The binder, an antibody Fv, covers a patch of the LGFP repeat-containing protein from Mycolicibacter made up of two strands, the turn between them, and neighbouring helix and loop segments. This surface mixes acidic side chains with lysines, exposed backbone and a hydrophobic spot formed by a methionine and a leucine. All structures and binding effects described here are inferred by computation, not observed in experiments.

Target sequence: MISSAVTTPAEESGAASSTEMTGADGKEYTVAGPILAKLDSLDAAAKQSLGEPTGAEQKNPDGGVYQQFDGGVIVHTTRSYVVWGKIRDKWNELGGSQGKLGYPTSDETTNADGTKQTTFEHGVVTWKDGDPEATVTEH

Starting design: VH: QVQLQQSDAELVKPGASVKISCKASGYTFNYNQVHWVKQKPEQGLEWIGYINPYYGWIKYNEKFKGKATLTADKSSSTAYMQLNSLTSEDSAVYFCKMGEKGYWGQGTTLTVSS VL: DIVMTQSQKFMSTSLGNRVSVTCKASQNVKDGVAWFQQKPGQSPKTLIYSATKRNSGVPDRFTGSGSGTDFTLTINNVQSEDLAEYFCQQYSNKPVTFGGGTKLEIK

The predicted pose of the binder on its target:
């Protein structure tokens, strides 16, 4: 089952809005466009897990954008995805979007056996609840 | 153009509860933290906690956990603070405050009297 | 908890003078500091946020300076309407904490 966080066309129209949002550090950050659309598309549990922004939107040289939140990151290229938890830790350890795995290509999902999974351009990262770190499968 | 309107002063008995409201005008209020602050005469200001009315994110000062409960109603752009098990130490002026620039409500005076 | 210390509880000055209200944080709070003015019987009014940024409608004779642990609110050319209490606040770390206040008197 794909995460309930992203299932509709509303994500694709995220360029229509912008807001100022108080972040985890008490400062106001602009959250806008596809990133705001992605945040608003998350279910209640996912919104709670993600929490407040911790920084401004950043743009990579290749045109991908991301914004950090208390509990994770929203990353946008042609679509927007959330990366968080142990999977985010492992992905960051490997250089994040600019490292060997590249950008996320899915939100985090839960497999039938309970493991968490996020797909990336060049691999898959999985994490089983209780494990100290996530497992990488490169392509 | 954010304006914060708080509910009227309250006179209550020890042991009771009270619910103070803070109504915002402006669409962007819903995305910002609404903070609650206690001020006693000559004793300064204490931070109680905040709620984000749109997303429901909440954080409490540990000192006020169990004393204060923060809620919000997105449809009316109103934040609420309930204070429980009131004692004379809870007599104070309570402010709501929004945003980094600190849009403040007018204050709600709570008097707890036996 | 981060303690915000305003060592001067009272200050007296004359119209036209320059005064500085200081605030010291017990730990690094970067630039997450605000300054408030509160007149008797009124709610606070935000003068400065992010340590140095003047809020809309605040006269330019109010300036904020500092970062990290040492912060100053400077009032140039003090006016009669500046009779008030001034508080600092840090909001970089939770819990949010306030200074004890500095009452400015004008002779």
């Amino acid at each position: 089952m794909i995460s309930s966080a992203v299932t509709t066309p509303a994500e694709e129209s995220g360029a229509a809005s912008s807001t100022e949002m108080t972040g985890a550090d008490g400062k106001e950050y602009t959250v806008a466009g596809p990133i705001l659309a992605k945040l608003d598309s998350l279910d209640a549990a996912a919104k709670q897990s993600l929490g407040e922004p911790t920084g401004a939107e950043q743009k990579n040289p290749d045109g991908g954008v991301y914004q950090q939140f208390d509990g994770g990151v929203i990353v946008h290229t042609t679509r927007s995805y959330v990366v968080w938890g142990k999977i985010r830790d492992k992905w960051n350890e490997l250089g994040g979007s600019q490292g060997k795995l590249g950008y996320p290509t899915s939100d985090e999902t839960t497999n039938a056996d309970g493991t968490k999974q996020t797909t990336f351009e060049h691999g898959v990262v999985t994490w089983k609840d209780g494990d100290p770190e996530a497992t990488v499968t490169e392509h | 153009q954010v304006q914060l309107q708080q509910s009227d002063a309250e006179l209550v008995k020890p042991g009771a509860s009270v619910k103070i409201s803070c109504k915002a005008s402006g669409y962007t209020f819903n995305y910002n933290q609404v903070h609650w602050v206690k001020q006693k005469p000559e004793q300064g200001l204490e931070w109680i906690g905040y709620i984000n009315p749109y997303y429901g994110w909440i954080k409490y000062n540990e000192k006020f956990k169990g004393k204060a409960t923060l809620t919000a109603d997105k449809s009316s752009s109103t934040a609420y603070m309930q204070l429980n098990s009131l004692t004379s130490e809870d007599s104070a002026v309570y402010f709501c405050k929004m945003g980094e620039k600190g849009y403040w409500g007018q204050g709600t005076t709570l008097t707890v009297s036996s | 908890d981060i303690v915000m210390t305003q060592s001067q509880k009272f200050m007296s000055t004359s119209l036209g003078n320059r005064v500085s209200v200081t605030c010291k944080a017990s730990q690094n709070v970067k630039d997450g500091v605000a300054w408030f003015q509160q007149k008797p019987g009124q709610s606070p009014k935000t003068l400065i946020y992010s340590a140095t940024k003047r809020n809309s409608g605040v006269p330019d004779r109010f300036t904020g300076s500092g970062s990290g642990t040492d912060f100053t609110l400077t009032i140039n050319n003090v006016q009669s309407e500046d009779l008030a209490e001034y508080f600092c606040q840090q909001y970089s770390n939770k819990p949010v904490t306030f200074g004890g206040g500095t009452k400015l008197e004008i002779k």

Numbering runs sequentially along each chain rather than following an antibody scheme. Binder residues are labelled heavy or light. Each variant is made from, and compared with, the template, the best design at that point.

## Variant 1: heavy 33, light 91

Heavy Q33S + light Y91N is far inferior to the starting design by the score. In the template, heavy Q33 rests against target T22 and hydrogen-bonds to the backbone of G23, while light Y91 covers target G26. The variant has no reliably predicted placement. Both replacements are shorter and may fail to reach the strands, but their effects cannot be separated.

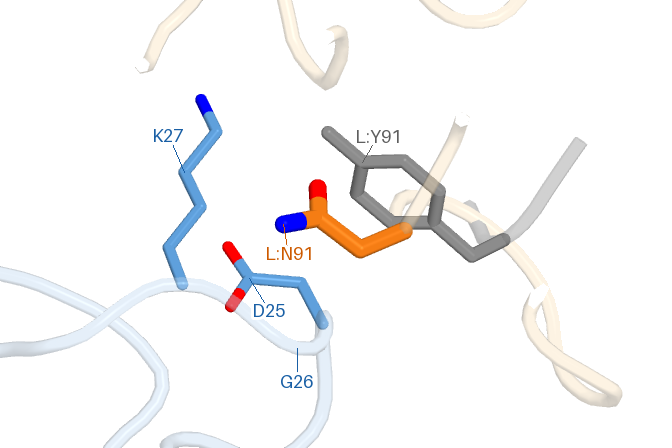
Light Y91N near target D25, G26 and K27, with the old side chain in gray, the new one in orange and the target residues in blue. These views use one predicted model apiece and draw its polar contacts as dashes; the description keeps to bonds found in a majority of the models.

## Variant 2: heavy 31, light 93

Heavy Y31R + light N93I is superior by the score and becomes the template. In CDR-H1, the tyrosine lies against target T19 and M21. The arginine keeps the T19 contact and adds a salt bridge to target D40, on a helix. Light 93 makes no consistent contact before or after, so the new charge pair is the likelier explanation, although it is not tested alone.

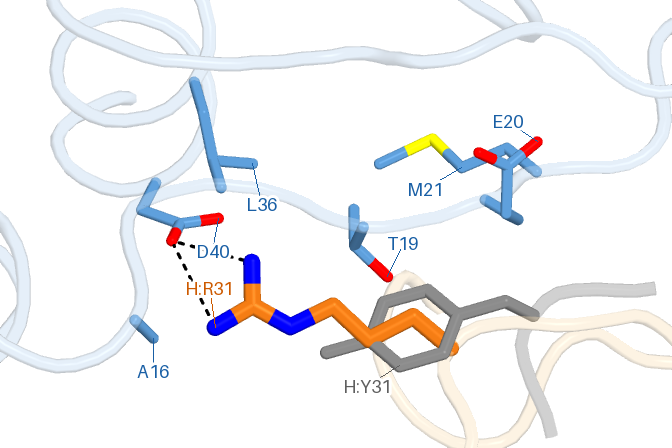
Heavy Y31R with target T19, M21, L36 and D40.

## Variant 3: heavy 100, light 92

By the score, heavy E100K + light S92N is far inferior, and the template stands. Heavy E100, in CDR-H3, lies against target E28 despite their like charges. The lysine instead forms a salt bridge with target E20, and light 92 trades a faint contact with target D25 for a backbone-to-backbone hydrogen bond with E28. However, the binder shifts, and heavy W57 loses its packing against target Q48. The rearrangement may cost more than the new bonds return.

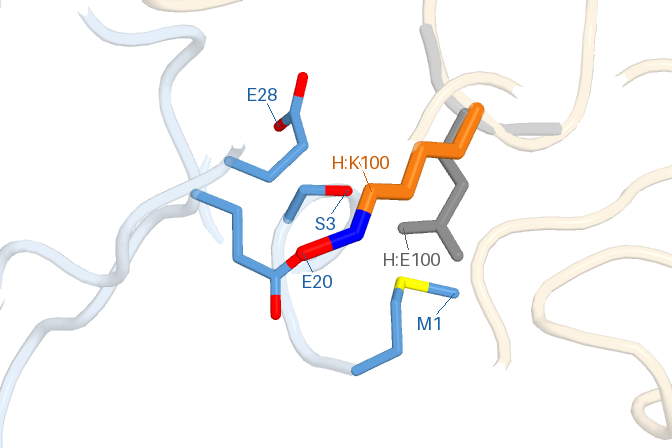
Heavy E100K near target E20 and E28, with the old binder overlaid on the new pose.

## Variant 4: heavy 33 and 56

Heavy Q33S + heavy G56A is far inferior by the score and is dropped. In this template, heavy Q33 contacts target T22 and hydrogen-bonds to E52, whereas serine only grazes T22. Heavy 56 loses its backbone hydrogen bond to target Q48. Heavy W57 gains contact with target P53, apparently too little to offset the lost polar links.

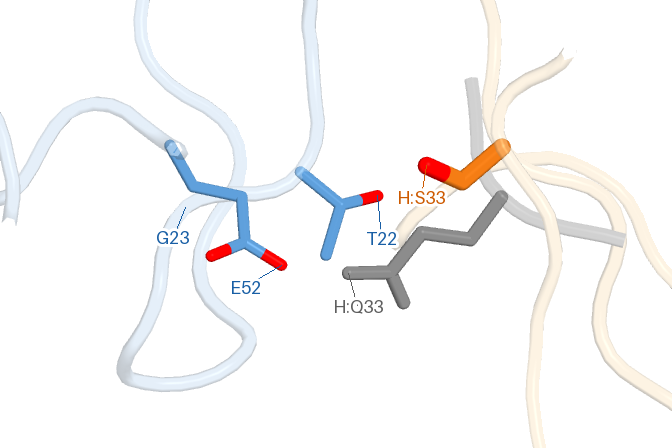
Heavy Q33S with target T22, G23 and E52.

## Variant 5: heavy 33, light 92

The combination heavy Q33S + light S92R is far inferior by the score. Serine again gives up the bond to target E52 and most of the contact with T22, and the light-chain arginine finds no stable partner. The binder moves, with heavy W57 reaching target P53. All three variants carrying heavy Q33S fare badly with different accompanying mutations, which suggests that the reach of glutamine matters. The template keeps it.

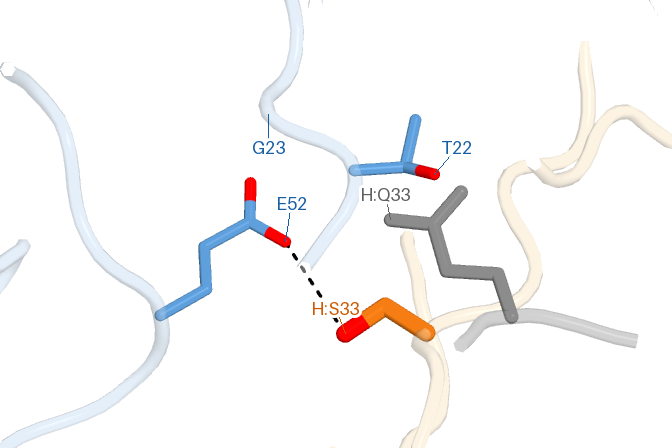
Heavy Q33S in this variant, beside target T22, G23 and E52.

## Variant 6: heavy 50 and 57

Heavy Y50V + heavy W57Y is far inferior by the score and is not retained. In CDR-H2, heavy Y50 both packs against and hydrogen-bonds to target E52. Heavy W57 spreads over target M21, L39, Q48, G51 and E52 and bonds to the backbone of K47. Valine makes no lasting contact, and the new tyrosine engages only E52.

As the binder shifts, heavy Y54 contacts target K47 and takes over the bond to target D40 from heavy Y55, while the backbone of heavy E100 bonds to target E28. These gains probably cannot replace the broad coverage of the indole ring.

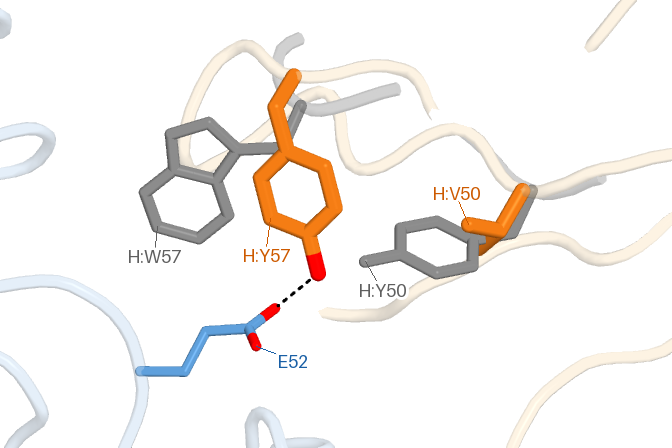
Heavy Y50V + heavy W57Y around target E52, with the old binder overlaid on the new pose.

## Variant 7: heavy 27 and 99

Heavy Y27N + heavy G99A is superior by the score, and both mutations are carried forward. Heavy 27 has no persistent target contact in either form, and heavy 99 merely exchanges a marginal contact with target E28 for one with T22. Nearby, heavy K101 gains a salt bridge to target E28. An indirect adjustment of CDR-H3 is possible, but the mutated residues' own contacts do not explain the gain.

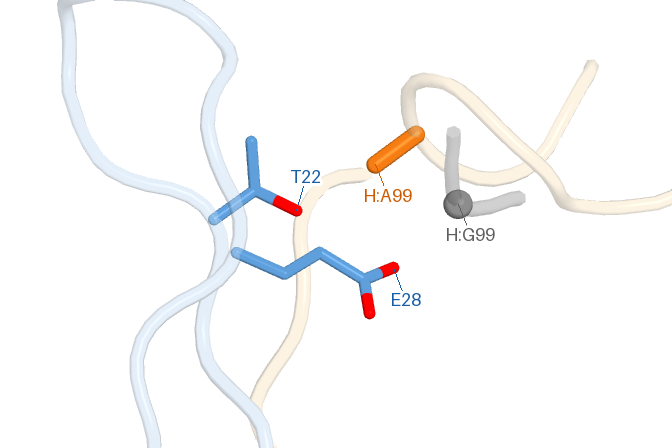
Heavy G99A with target T22 and E28.

## Variant 8: heavy 32 and 56

By the score, heavy N32L + heavy G56I is superior and replaces the template. Heavy N32 contacts target M21 and hydrogen-bonds to the side chain and backbone of T22. Leucine gives up those bonds but packs across target E20, M21 and E28, plausibly suiting the methionine and the aliphatic parts of the glutamates.

Heavy 56, only just touching target Q48 in the preceding template, now bonds to it through its backbone. Heavy Q33 loses a bond to the target T22 backbone but bonds to T22 through its own backbone, and heavy E100 gains contact with target K27. Either mutation may contribute to the improvement.

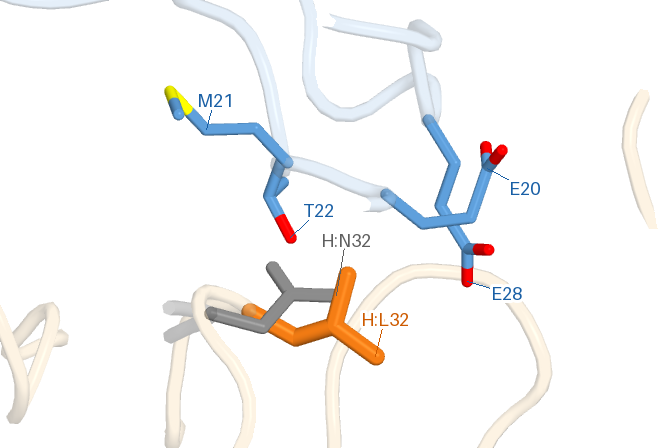
Heavy N32L with target E20, M21, T22 and E28.

## Variant 9: heavy 99, light 91

Heavy A99G + light Y91H is about level by the score, so the template is unchanged. Histidine preserves the ring contact with target G26 and adds a hydrogen bond to the backbone of D25. Heavy 99 stays at the fringe of the interface. Unless opposing effects cancel, either ring serves at light 91, and the methyl group at heavy 99 matters little here.

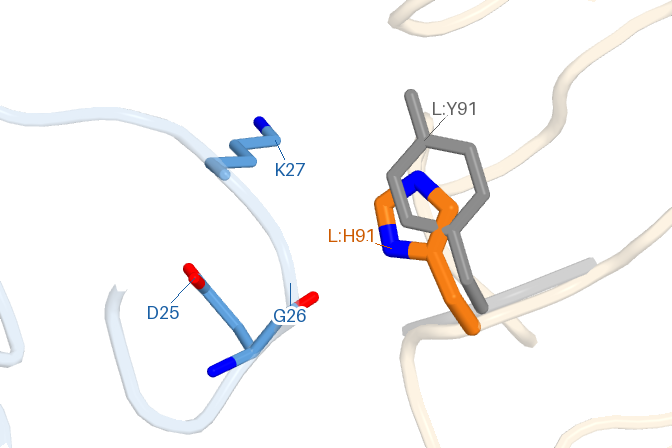
Light Y91H with target D25, G26 and K27.

## Variant 10: heavy 50 and 101

Heavy Y50Q + heavy K101Q is inferior by the score and is set aside. Glutamine at heavy 50 scarcely reaches target E52, losing the tyrosine's packing and hydrogen bond. Heavy 101 only brushes target E28 in both designs. Elsewhere, heavy Q33 loses its bond to target G23, and heavy Y55 loses its links to target L39 and Q48. These losses appear to outweigh a new salt bridge between heavy E100 and target K27 and added packing of heavy W57 against target K47.

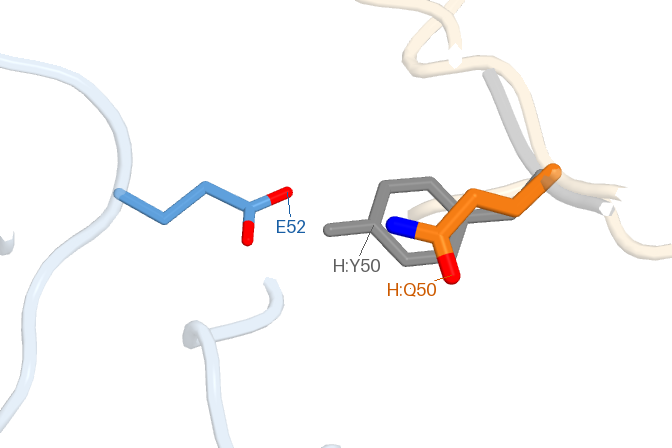
Heavy Y50Q beside target E52.

## Variant 11: heavy 56, light 94

By the score, heavy I56V + light K94I is roughly equivalent to the template, which stays in place. Valine keeps the hydrogen bond to target Q48, as is reasonable for a bond made by the binder's backbone. Light 94 loses its hydrogen bond to the backbone of target A24, suggesting that this link is dispensable.

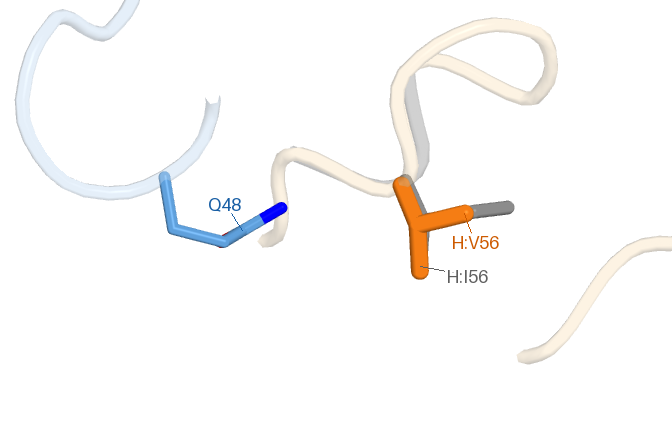
Heavy I56V beside target Q48.

## Variant 12: heavy 50, light 92

Heavy Y50R + light S92A is inferior by the score and is not adopted. Arginine replaces the tyrosine's packing and hydrogen bond at target E52 with a salt bridge, while light 92 remains peripheral. Heavy R31 and W57 gain contacts with target E20 and K47, respectively, but heavy Q33 loses its bond to target G23, and heavy Y55 loses its links to target L39 and D40. As in variant 10, the tyrosine ring may help position its neighbours, a role that complementary charge does not seem to fill.

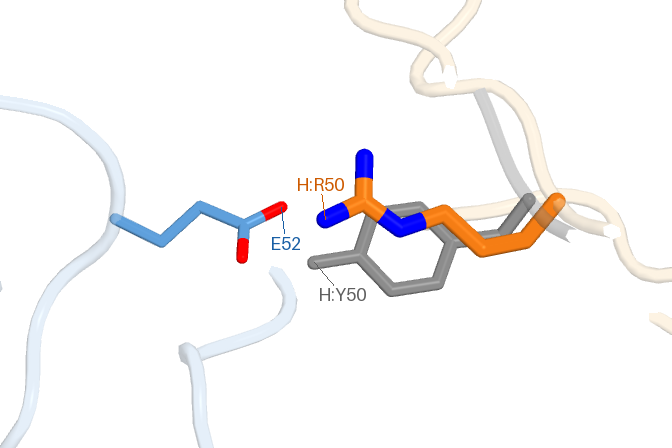
Heavy Y50R beside target E52.

## Variant 13: heavy 52 and 101

Heavy N52I + heavy K101Y is far inferior by the score and is discarded. In the template, heavy N52 and K101 only skim target M21 and E28, respectively. The variant yields no dependable binding geometry, a result that these slight contacts do not explain.

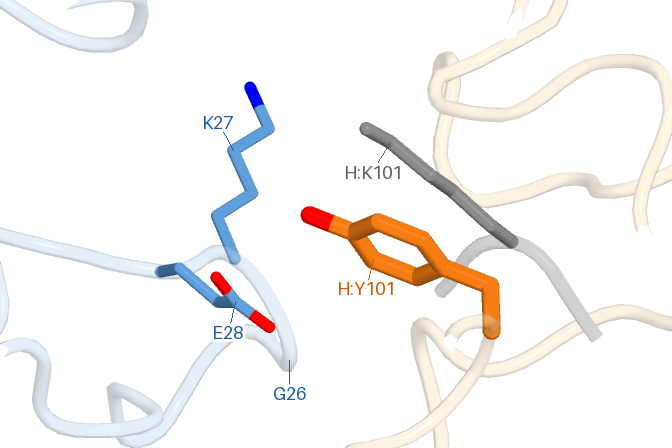
Heavy K101Y with target G26, K27 and E28.

## Variant 14: heavy 31 and 99

By the score, heavy R31F + heavy A99D is far inferior, leaving the template as it is. Heavy R31 lies along target T19 and M21, pairs its backbone with that of T22 and forms the salt bridge to D40. The variant cannot be placed with confidence. Phenylalanine removes the positive charge, and aspartate introduces a negative one near target E28, so either could be responsible.

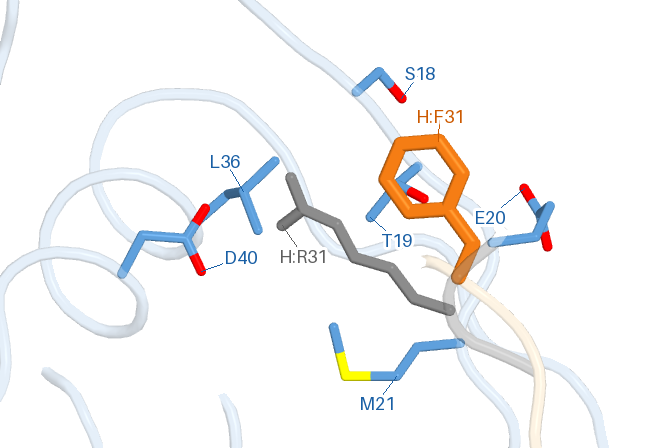
Heavy R31F near target T19, M21, L36 and D40, with the variant overlaid on the earlier design's pose.

## Variant 15: heavy 31 and 99

Heavy R31I + heavy A99H is far inferior by the score and is not kept. Again, no trustworthy pose emerges. Isoleucine cannot form the salt bridge to target D40, and histidine may crowd the space near target E28 where alanine fits. The two effects remain entangled.

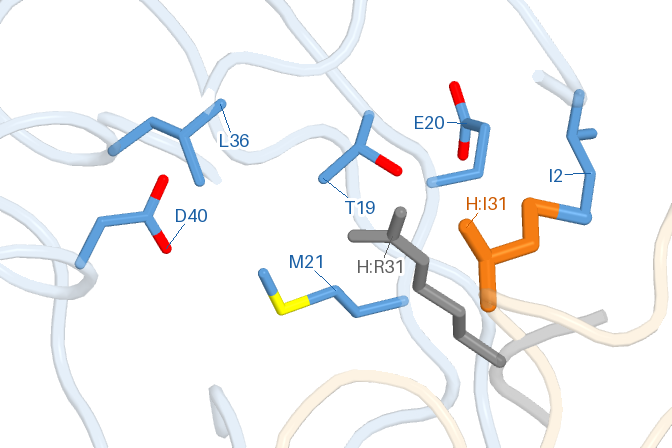
Heavy R31I with target T19, M21, L36 and D40.

## Final design and target preferences

The best design is variant 8, which carries heavy Y27N + Y31R + N32L + G56I + G99A and light N93I. It is far superior to the starting design by the score, and its interface is predicted with confidence.

Final design: VH: QVQLQQSDAELVKPGASVKISCKASGNTFNRLQVHWVKQKPEQGLEWIGYINPYYIWIKYNEKFKGKATLTADKSSSTAYMQLNSLTSEDSAVYFCKMAEKGYWGQGTTLTVSS VL: DIVMTQSQKFMSTSLGNRVSVTCKASQNVKDGVAWFQQKPGQSPKTLIYSATKRNSGVPDRFTGSGSGTDFTLTINNVQSEDLAEYFCQQYSIKPVTFGGGTKLEIK

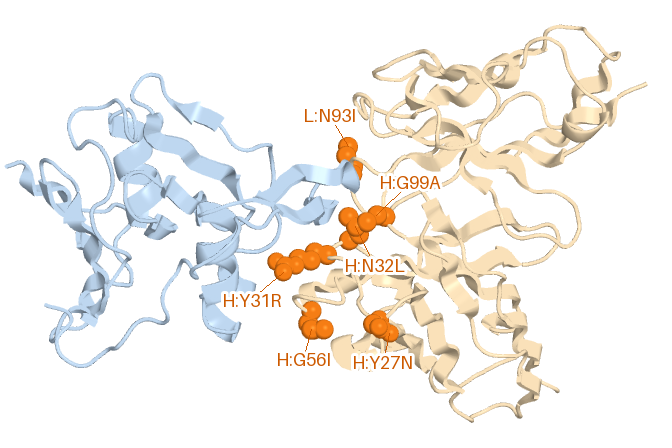
The whole final complex, with the target in pale blue, the binder in pale orange and the side chains that differ from the start as orange spheres.

The predictions favor an interface carried mainly by CDR-H1 and CDR-H2, although mutations are always paired, so single-position preferences are inferences. In CDR-H1, they favor a long cationic side chain at heavy 31 to reach target D40, leucine at heavy 32 against target M21, and glutamine at heavy 33 to span target T22, G23 and E52. In CDR-H2, they favor aromatic residues that also form hydrogen bonds: heavy Y50 at target E52, and heavy W57 and the unmutated heavy Y55 over target M21, L39 and the adjoining helical surface.

At the edges, heavy E100 lies against target K27 and E28, and light D31, also never varied, pairs with target K27. Isoleucine or valine appears acceptable at heavy 56, as does tyrosine or histidine at light 91. The predictions argue against shortening heavy 33, replacing the rings at heavy 50 and 57, placing a bulky or acidic residue at heavy 99, and adding salt bridges at the expense of the surrounding contacts.